The target was TolB protein from Streptomyces: MADIDGSPATRVTHTAGDDLHPTWSPDGKYLAFNRADASGHSRLIRMRLSTLAQTAITASGSHDWAPDWSHGNRIAFSRVDSSGYARLYLVRPDGTGPHRITAARLNDKNPSWSPDGTRLVFTRGGADDGDPEHLFLVRADGTGLTQLTKSDSHDLEADWRP

The starting nanobody, numbered sequentially along the chain: QVQLVESGGGLVQAGGSLRLSCAASGRIFRPIVMGWFRQAPGKEREFVAVVIYLGGSIDYAHSVKGRFTISRDNAKNTVYLQMNSLKPEDTAVYYCAVLQIGPSGSLRSYWGQGTQVTVSS

This is the structural model for those sequences.
Amino acid sequence: MADIDGSPATRVTHTAGDDLHPTWSPDGKYLAFNRADASGHSRLIRMRLSTLAQTAITASGSHDWAPDWSHGNRIAFSRVDSSGYARLYLVRPDGTGPHRITAARLNDKNPSWSPDGTRLVFTRGGADDGDPEHLFLVRADGTGLTQLTKSDSHDLEADWRP
Amino acid sequence: QVQLVESGGGLVQAGGSLRLSCAASGRIFRPIVMGWFRQAPGKEREFVAVVIYLGGSIDYAHSVKGRFTISRDNAKNTVYLQMNSLKPEDTAVYYCAVLQIGPSGSLRSYWGQGTQVTVSS
């Protein structure tokens, strides 16, 4: 387990990349987000808000983004894995048990948990600019994949309004 | 960008009081946390007091609970730390910090340069 403290030395050694897509833990005491490194890869970081202490959730060298923290205390995110496609993954907030839940040769982006934490809505599209995008629904175990829209817009964003 | 300037530190006798101020300048878009941290010589930085905007909760380090009070003046973009019943172990450089979501959606943390607090016995 890697620790990141909030000391002035940590601020000085902070990566140049952006910290993006913050998502709150169910109790509001933590954030998770993705942080880019100098190579352009992105990993998930967890921050305790009362101390600003930071811990990596996913390994160095992974390419992970757009985390969403469920009320069931699981984090969904997008990963470019060995297939070269972005797939949806789940992980526990302590970084244990990462696993893939989608497998198509398409790019799955911006997952968002249903309020009860059992399903995800997300955007599926091709790798290229202008490729059509559609909203999809999937259960947390990867079953029940369902297309929700027929839109040919790449500006669709998946979200559950709690 | 946000710049933070702490003030109000100094030398005080044990049992005394100080009030620290942290003035924020620049654009604050979606603040998440504002608070105070401290670092004593030879020790790691520790949190002192924070306000978490979501839910409005305030947390204090156990060592200062009941003696220190954090407050805000949103009109002046200023956060305060009222420190009462000061002890020699409160001697440290005190830092203000802000965590926010900027206009691009980026999560940013900002730290001041610190203000020295020295509590003499």

All structures and outcomes here were computed, with binding judged at the predicted interface, and none was measured.

## Variant 1

Isoleucine 52 to tyrosine, leucine 54 to aspartate, aspartate 59 to lysine and leucine 107 to arginine were flagged as probably far looser than the starting design, which remained the incumbent. The model could not place this variant reliably. The three CDR2 residues had touched the target's Leu49, Trp24 and Ser50, respectively. In CDR3, Leu107 had shared a backbone hydrogen bond with target Asp19 and rested against Leu31 and Phe33. Charges on these greasy surfaces may have been costly.

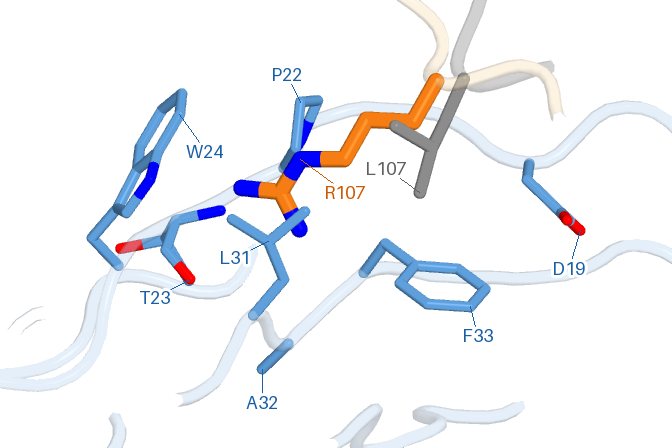
Leucine 107 to arginine, overlaid on the earlier pose near target Asp19, Leu31 and Phe33, with the old side chain gray, the new orange and target residues blue. The close-ups each come from a single predicted structure, whose polar contacts are dashed; the description keeps to bonds found in a majority of the models.

## Variant 2

With isoleucine 32 to valine and valine 33 to tyrosine, the predicted grip loosened sharply. In CDR1, Ile32 had nestled against the target's Trp24, Leu31 and Leu49, and Val33 against Leu49. No dependable pose emerged, but shrinking one side chain and enlarging its neighbor plausibly spoiled the fit.

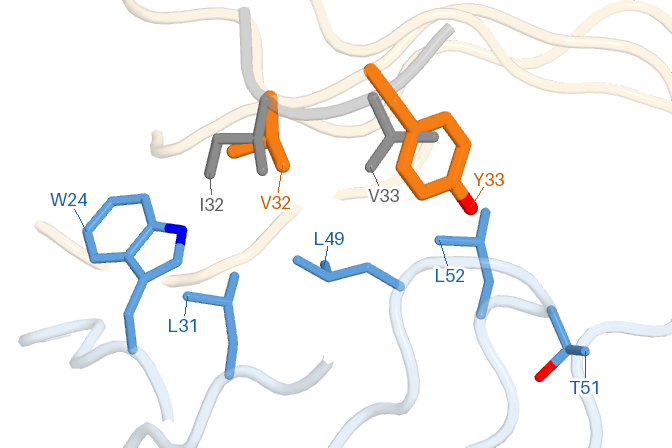
Isoleucine 32 to valine and valine 33 to tyrosine, overlaid on the earlier pose near target Trp24, Leu31 and Leu49.

## Variant 3

Carrying valine 33 to leucine and leucine 99 to phenylalanine, the binder was expected to bind much less readily. Val33 and CDR3's Leu99 had lain against target Leu49 and Met47, respectively. Both substitutions were hydrophobic but bulkier, so crowding was a possible cause, though the pose was too uncertain to tell.

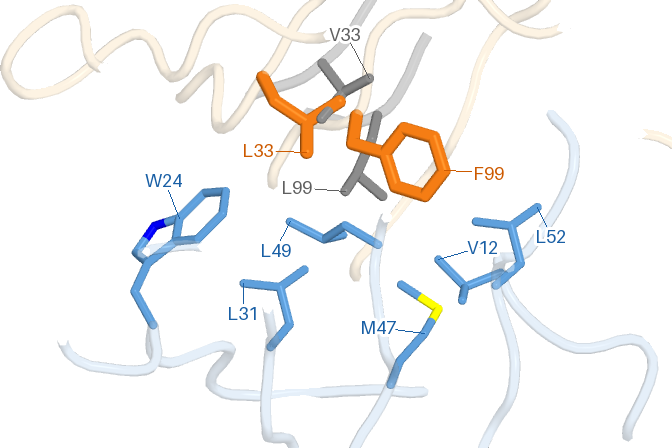
Valine 33 to leucine and leucine 99 to phenylalanine, with target Met47 and Leu49.

## Variant 4

Serine 104 to aspartate with serine 109 to leucine scored a gain in predicted affinity and became the incumbent. Neither CDR3 serine had held a lasting contact, nor did Asp104. In a shifted pose, Leu109 reached the target's Val12 and Leu52, making added hydrophobic burial the likelier explanation.

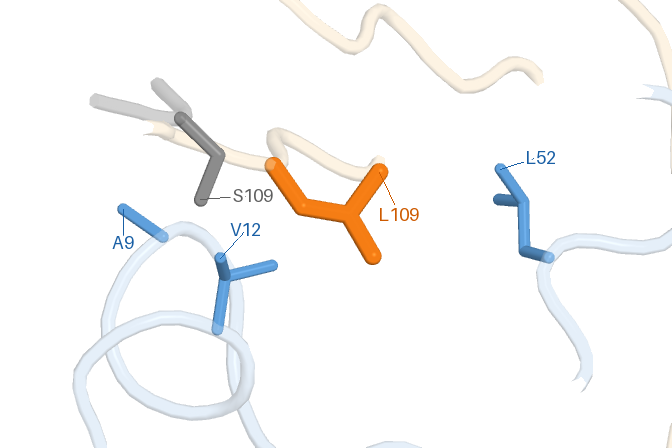
Serine 109 to leucine, with target Val12 and Leu52.

## Variant 5

On changing valine 33 to asparagine and leucine 109 to serine, computed binding went down steeply. Asn33 hydrogen-bonded to the backbone of target Leu49, but Ser109 gave up the leucine's contacts, and the binder moved, taking its Leu54 off target Trp24. One new hydrogen bond apparently could not repay the lost packing.

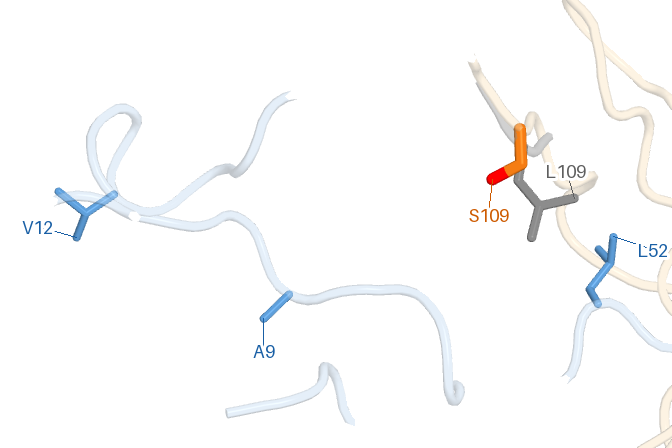
Leucine 109 to serine, with target Val12 and Leu52.

## Variant 6

Phenylalanine 29 to serine and isoleucine 101 to glutamate were flagged as probably far looser than the incumbent. CDR1 position 29 had no consistent contact either way. In CDR3, Ile101 had covered the target's Pro22 and Trp24, whereas Glu101 engaged nothing as the pose moved. A carboxylate presumably suited those nonpolar rings poorly.

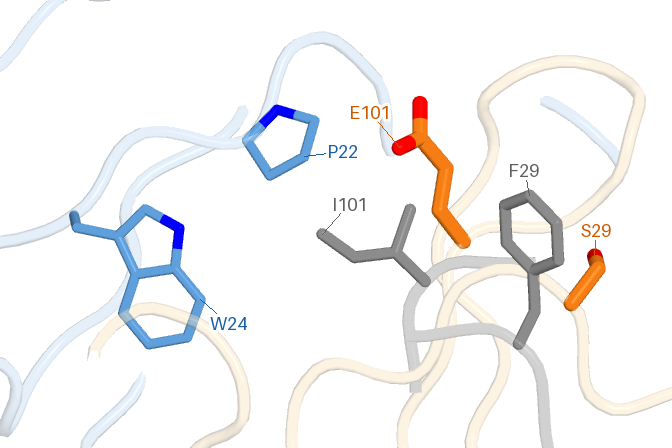
Isoleucine 101 to glutamate and phenylalanine 29 to serine, with target Pro22 and Trp24.

## Variant 7

The modelled grip of the isoleucine 32 to leucine, arginine 108 to tyrosine variant loosened greatly, and its placement was unreliable. CDR3's Arg108 had formed a salt bridge with target Asp18 at the start but had no stable partner by now. Suspicion therefore fell on position 32, where leucine's different branching might fit poorly against target Trp24, Leu31 and Leu49.

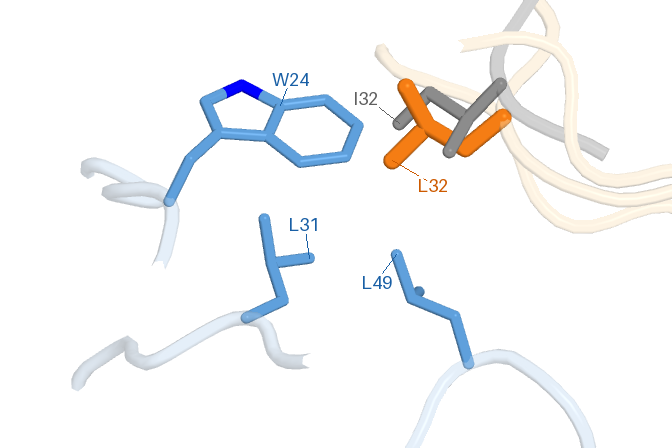
Isoleucine 32 to leucine, with target Trp24, Leu31 and Leu49.

## Variant 8

Given valine 33 to threonine and leucine 54 to arginine, the binder was predicted to bind more readily, and both substitutions were carried forward. Thr33, similar in shape to valine, stayed against target Leu49, and Arg54 stayed against Trp24. Arginine can stack favorably on an aromatic ring, but the pose shifted and the unchanged partners did not explain the gain.

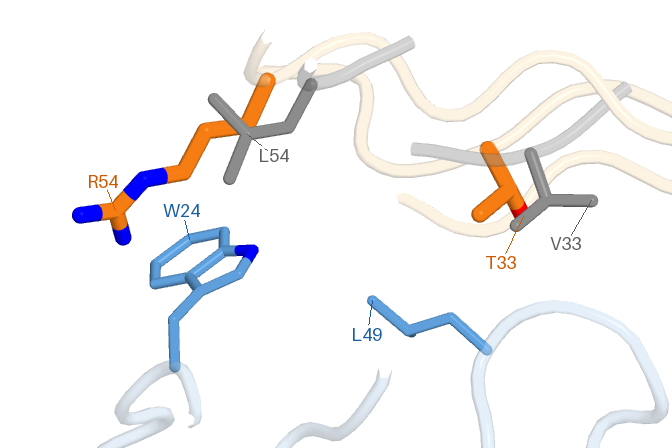
Valine 33 to threonine and leucine 54 to arginine, with target Trp24 and Leu49.

## Variant 9

Leucine 99 to glycine, glycine 105 to serine, leucine 107 to glutamine and tyrosine 110 to methionine scored a large loss in predicted affinity, with no trustworthy pose. Of these CDR3 residues, Leu99 and Gly105 had only grazed the target and Tyr110 had no regular contact. Leu107 had lain against target Asp19, Pro22, Leu31 and Phe33, so a polar replacement there was the leading suspect.

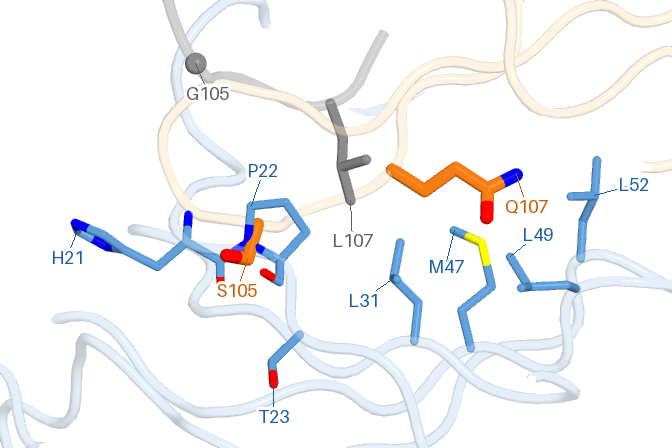
Leucine 107 to glutamine and glycine 105 to serine, overlaid on the earlier pose near target His21, Pro22 and Leu31.

## Variant 10

After leucine 109 to isoleucine and tyrosine 110 to valine, computed binding stayed about level, and the incumbent stood. Ile109 kept target Leu52 but lost Ile4, which Leu109 had lately touched, while position 110 remained unengaged. The pose adjusted and binder Leu99 settled onto target Met47 and Leu52, perhaps compensating.

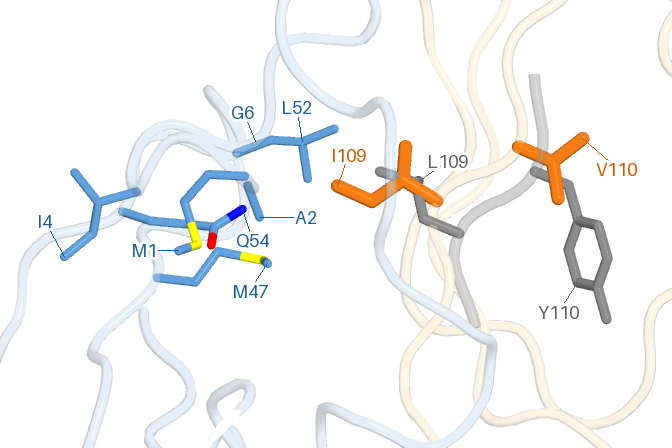
Leucine 109 to isoleucine and tyrosine 110 to valine, with target Ile4, Met47 and Leu52.

## Variant 11

Aspartate 59 to histidine and leucine 99 to glutamate were flagged as probably much looser than the incumbent. Asp59 had brushed the target's Arg48 and Ser50, and Leu99 its Met47, Leu49 and Leu52. The new pose was unresolved, but a charge beside three hydrophobic residues would likely be costly to strip of water.

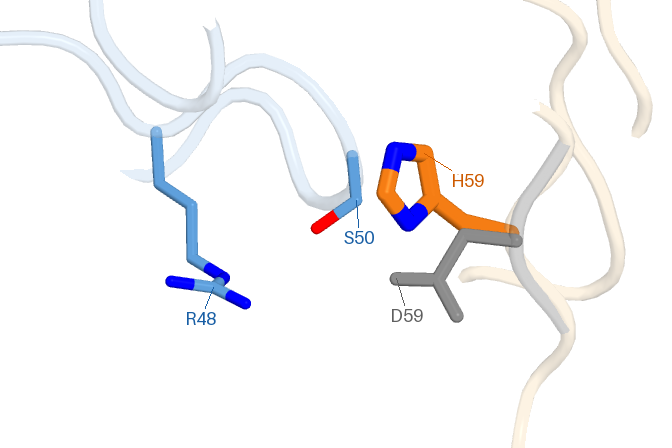
Aspartate 59 to histidine, overlaid on the earlier pose near target Arg48 and Ser50.

## Variant 12

With serine 106 to tyrosine and arginine 108 to histidine, the predicted grip weakened greatly. CDR3's Ser106 had skimmed target Gly17, Asp19 and Leu20, while Tyr106 skimmed only Gly17, and His108 lost the arginine's faint contact with His14. The pose moved, but such marginal contacts did not account for so large a drop.

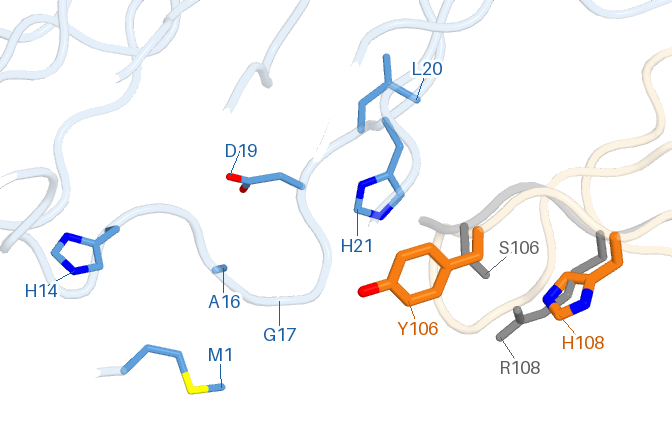
Serine 106 to tyrosine and arginine 108 to histidine, with target His14, Gly17, Asp19 and Leu20.

## Variant 13

Bearing leucine 99 to tyrosine and arginine 108 to glycine, the binder was expected to bind far less readily. Tyr99 pressed against target Leu31 and Met47, replacing the leucine's light contacts, while Gly108 lost touch with His14. The closer packing brought no net benefit, possibly because of a buried hydroxyl or a floppier loop.

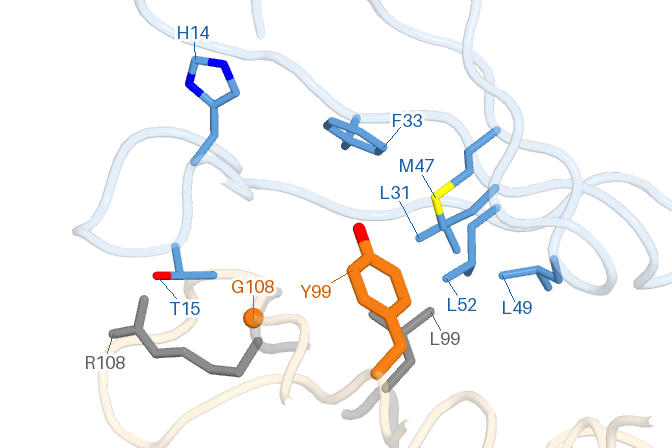
Leucine 99 to tyrosine and arginine 108 to glycine, with target His14, Leu31 and Met47.

## Variant 14

Valine 50 to asparagine with leucine 107 to glutamine scored a heavy loss in predicted affinity and could not be placed with confidence. CDR2's Val50 had rested on target Ser50. Glutamine 107 again replaced a leucine facing target Pro22, Leu31 and Phe33, suggesting a need for hydrophobicity there, though it was never tested alone.

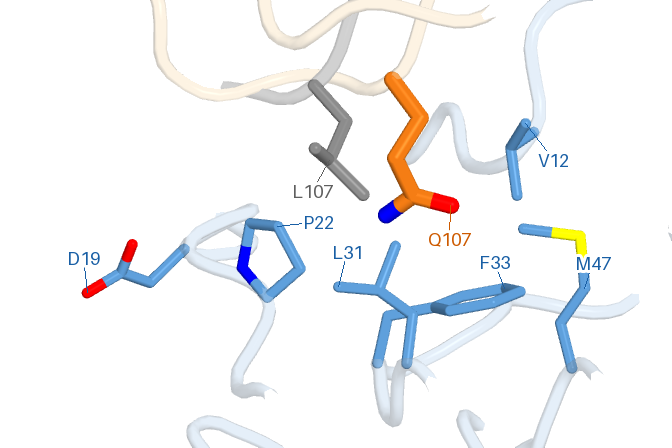
Leucine 107 to glutamine, with target Asp19, Pro22, Leu31 and Phe33.

## Variant 15

With valine 50 to threonine, glycine 55 to isoleucine, isoleucine 101 to methionine and serine 106 to arginine, computed binding went up, giving a new incumbent. Thr50 kept its packing on target Ser50 and added a hydrogen bond to that residue's backbone. CDR2's Ile55 reached target Gly28, which the glycine had not, and Met101 kept Pro22 but lost Trp24. Arg106 lay along target Asp18 and Leu20, forming a salt bridge with Asp18.

As the pose shifted, binder Thr33 gained a hydrogen bond to the target's Leu49 backbone and contact with Leu52. Binder Ile52 reached target Ser50, and framework Trp111 left target Leu52. No single substitution could be credited.

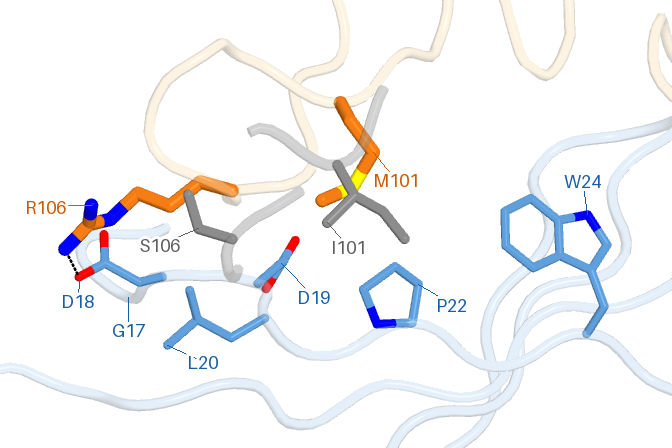
Serine 106 to arginine and isoleucine 101 to methionine, with target Asp18, Leu20, Pro22 and Trp24.

## Variant 16

Isoleucine 52 to leucine and aspartate 59 to glutamate were flagged as probably indistinguishable from the incumbent, which was kept. Binder Leu52 still met target Leu49 and Ser50, Glu59 still met Ser50, and binder Trp111 regained target Leu52. Conserving chemistry seemed sufficient here.

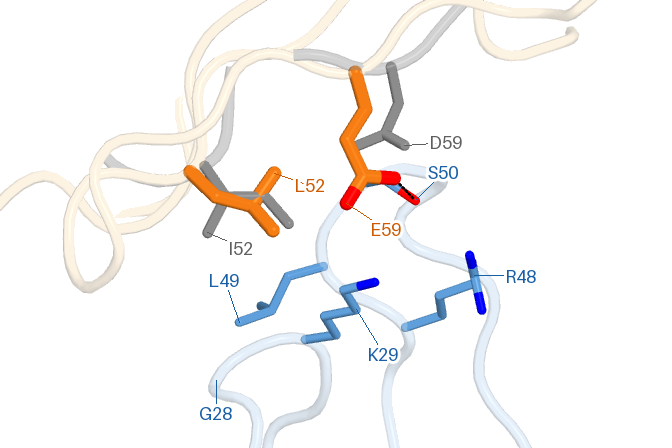
Isoleucine 52 to leucine and aspartate 59 to glutamate, with target Leu49 and Ser50.

## Variant 17

Under isoleucine 55 to valine and arginine 106 to isoleucine, the modelled grip neither tightened nor loosened appreciably, and the incumbent stayed. In a shifted pose, Val55 still touched target Gly28, and Ile106 retained Asp18 and Leu20 without the salt bridge. Packing at 106 may thus have mattered more than charge.

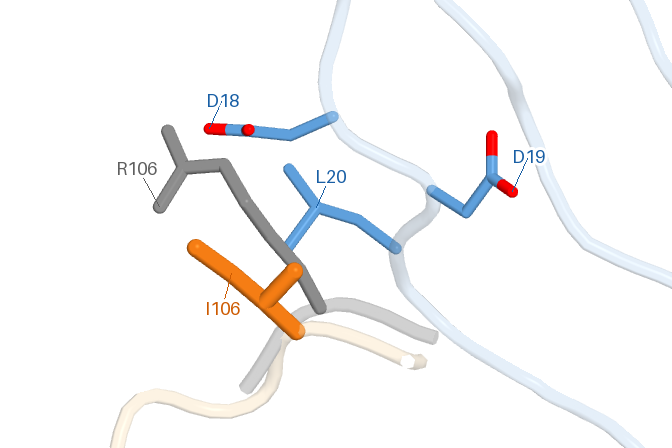
Arginine 106 to isoleucine, with target Asp18, Asp19 and Leu20.

## What the predictions favored

Variant 15 was the best design, with a confidently modelled interface and far better predicted binding than the start: QVQLVESGGGLVQAGGSLRLSCAASGRIFRPITMGWFRQAPGKEREFVATVIYRIGSIDYAHSVKGRFTISRDNAKNTVYLQMNSLKPEDTAVYYCAVLQMGPDGRLRLYWGQGTQVTVSS

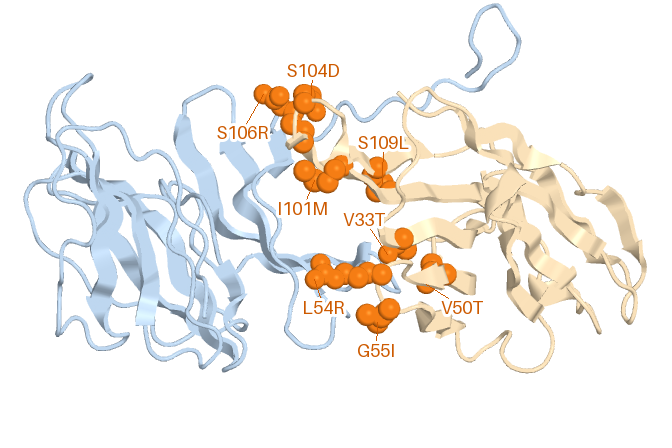
The final complex, with target pale blue, binder pale orange and side chains differing from the start as orange spheres.

The predictions favored aliphatic side chains over the target's hydrophobic surface: binder Ile32 against Trp24, Leu31 and Leu49; Leu99 against Met47 and Leu52; Met101 against Pro22; and leucine or isoleucine at 109 against Leu52. Binder Leu107 covered target Pro22, Leu31 and Phe33 while pairing backbones with Asp19. Framework Phe37 and Phe47, never varied, covered the target's Ser50 to Leu52.

Polar residues suited particular spots. The binder's compact Thr33 and Thr50 hydrogen-bonded to the target backbone at Leu49 and Ser50, and Arg54 lay against Trp24. The binder appeared to accept isoleucine or leucine at 52, isoleucine or valine at 55, either acid at 59, and arginine or isoleucine at 106.

Although every substitution was tested alongside others, the predictions argued against reshaping binder position 32, enlarging 33, placing aromatics, glycine or glutamate at 99, and putting polar or charged side chains at 101, 107 or 109.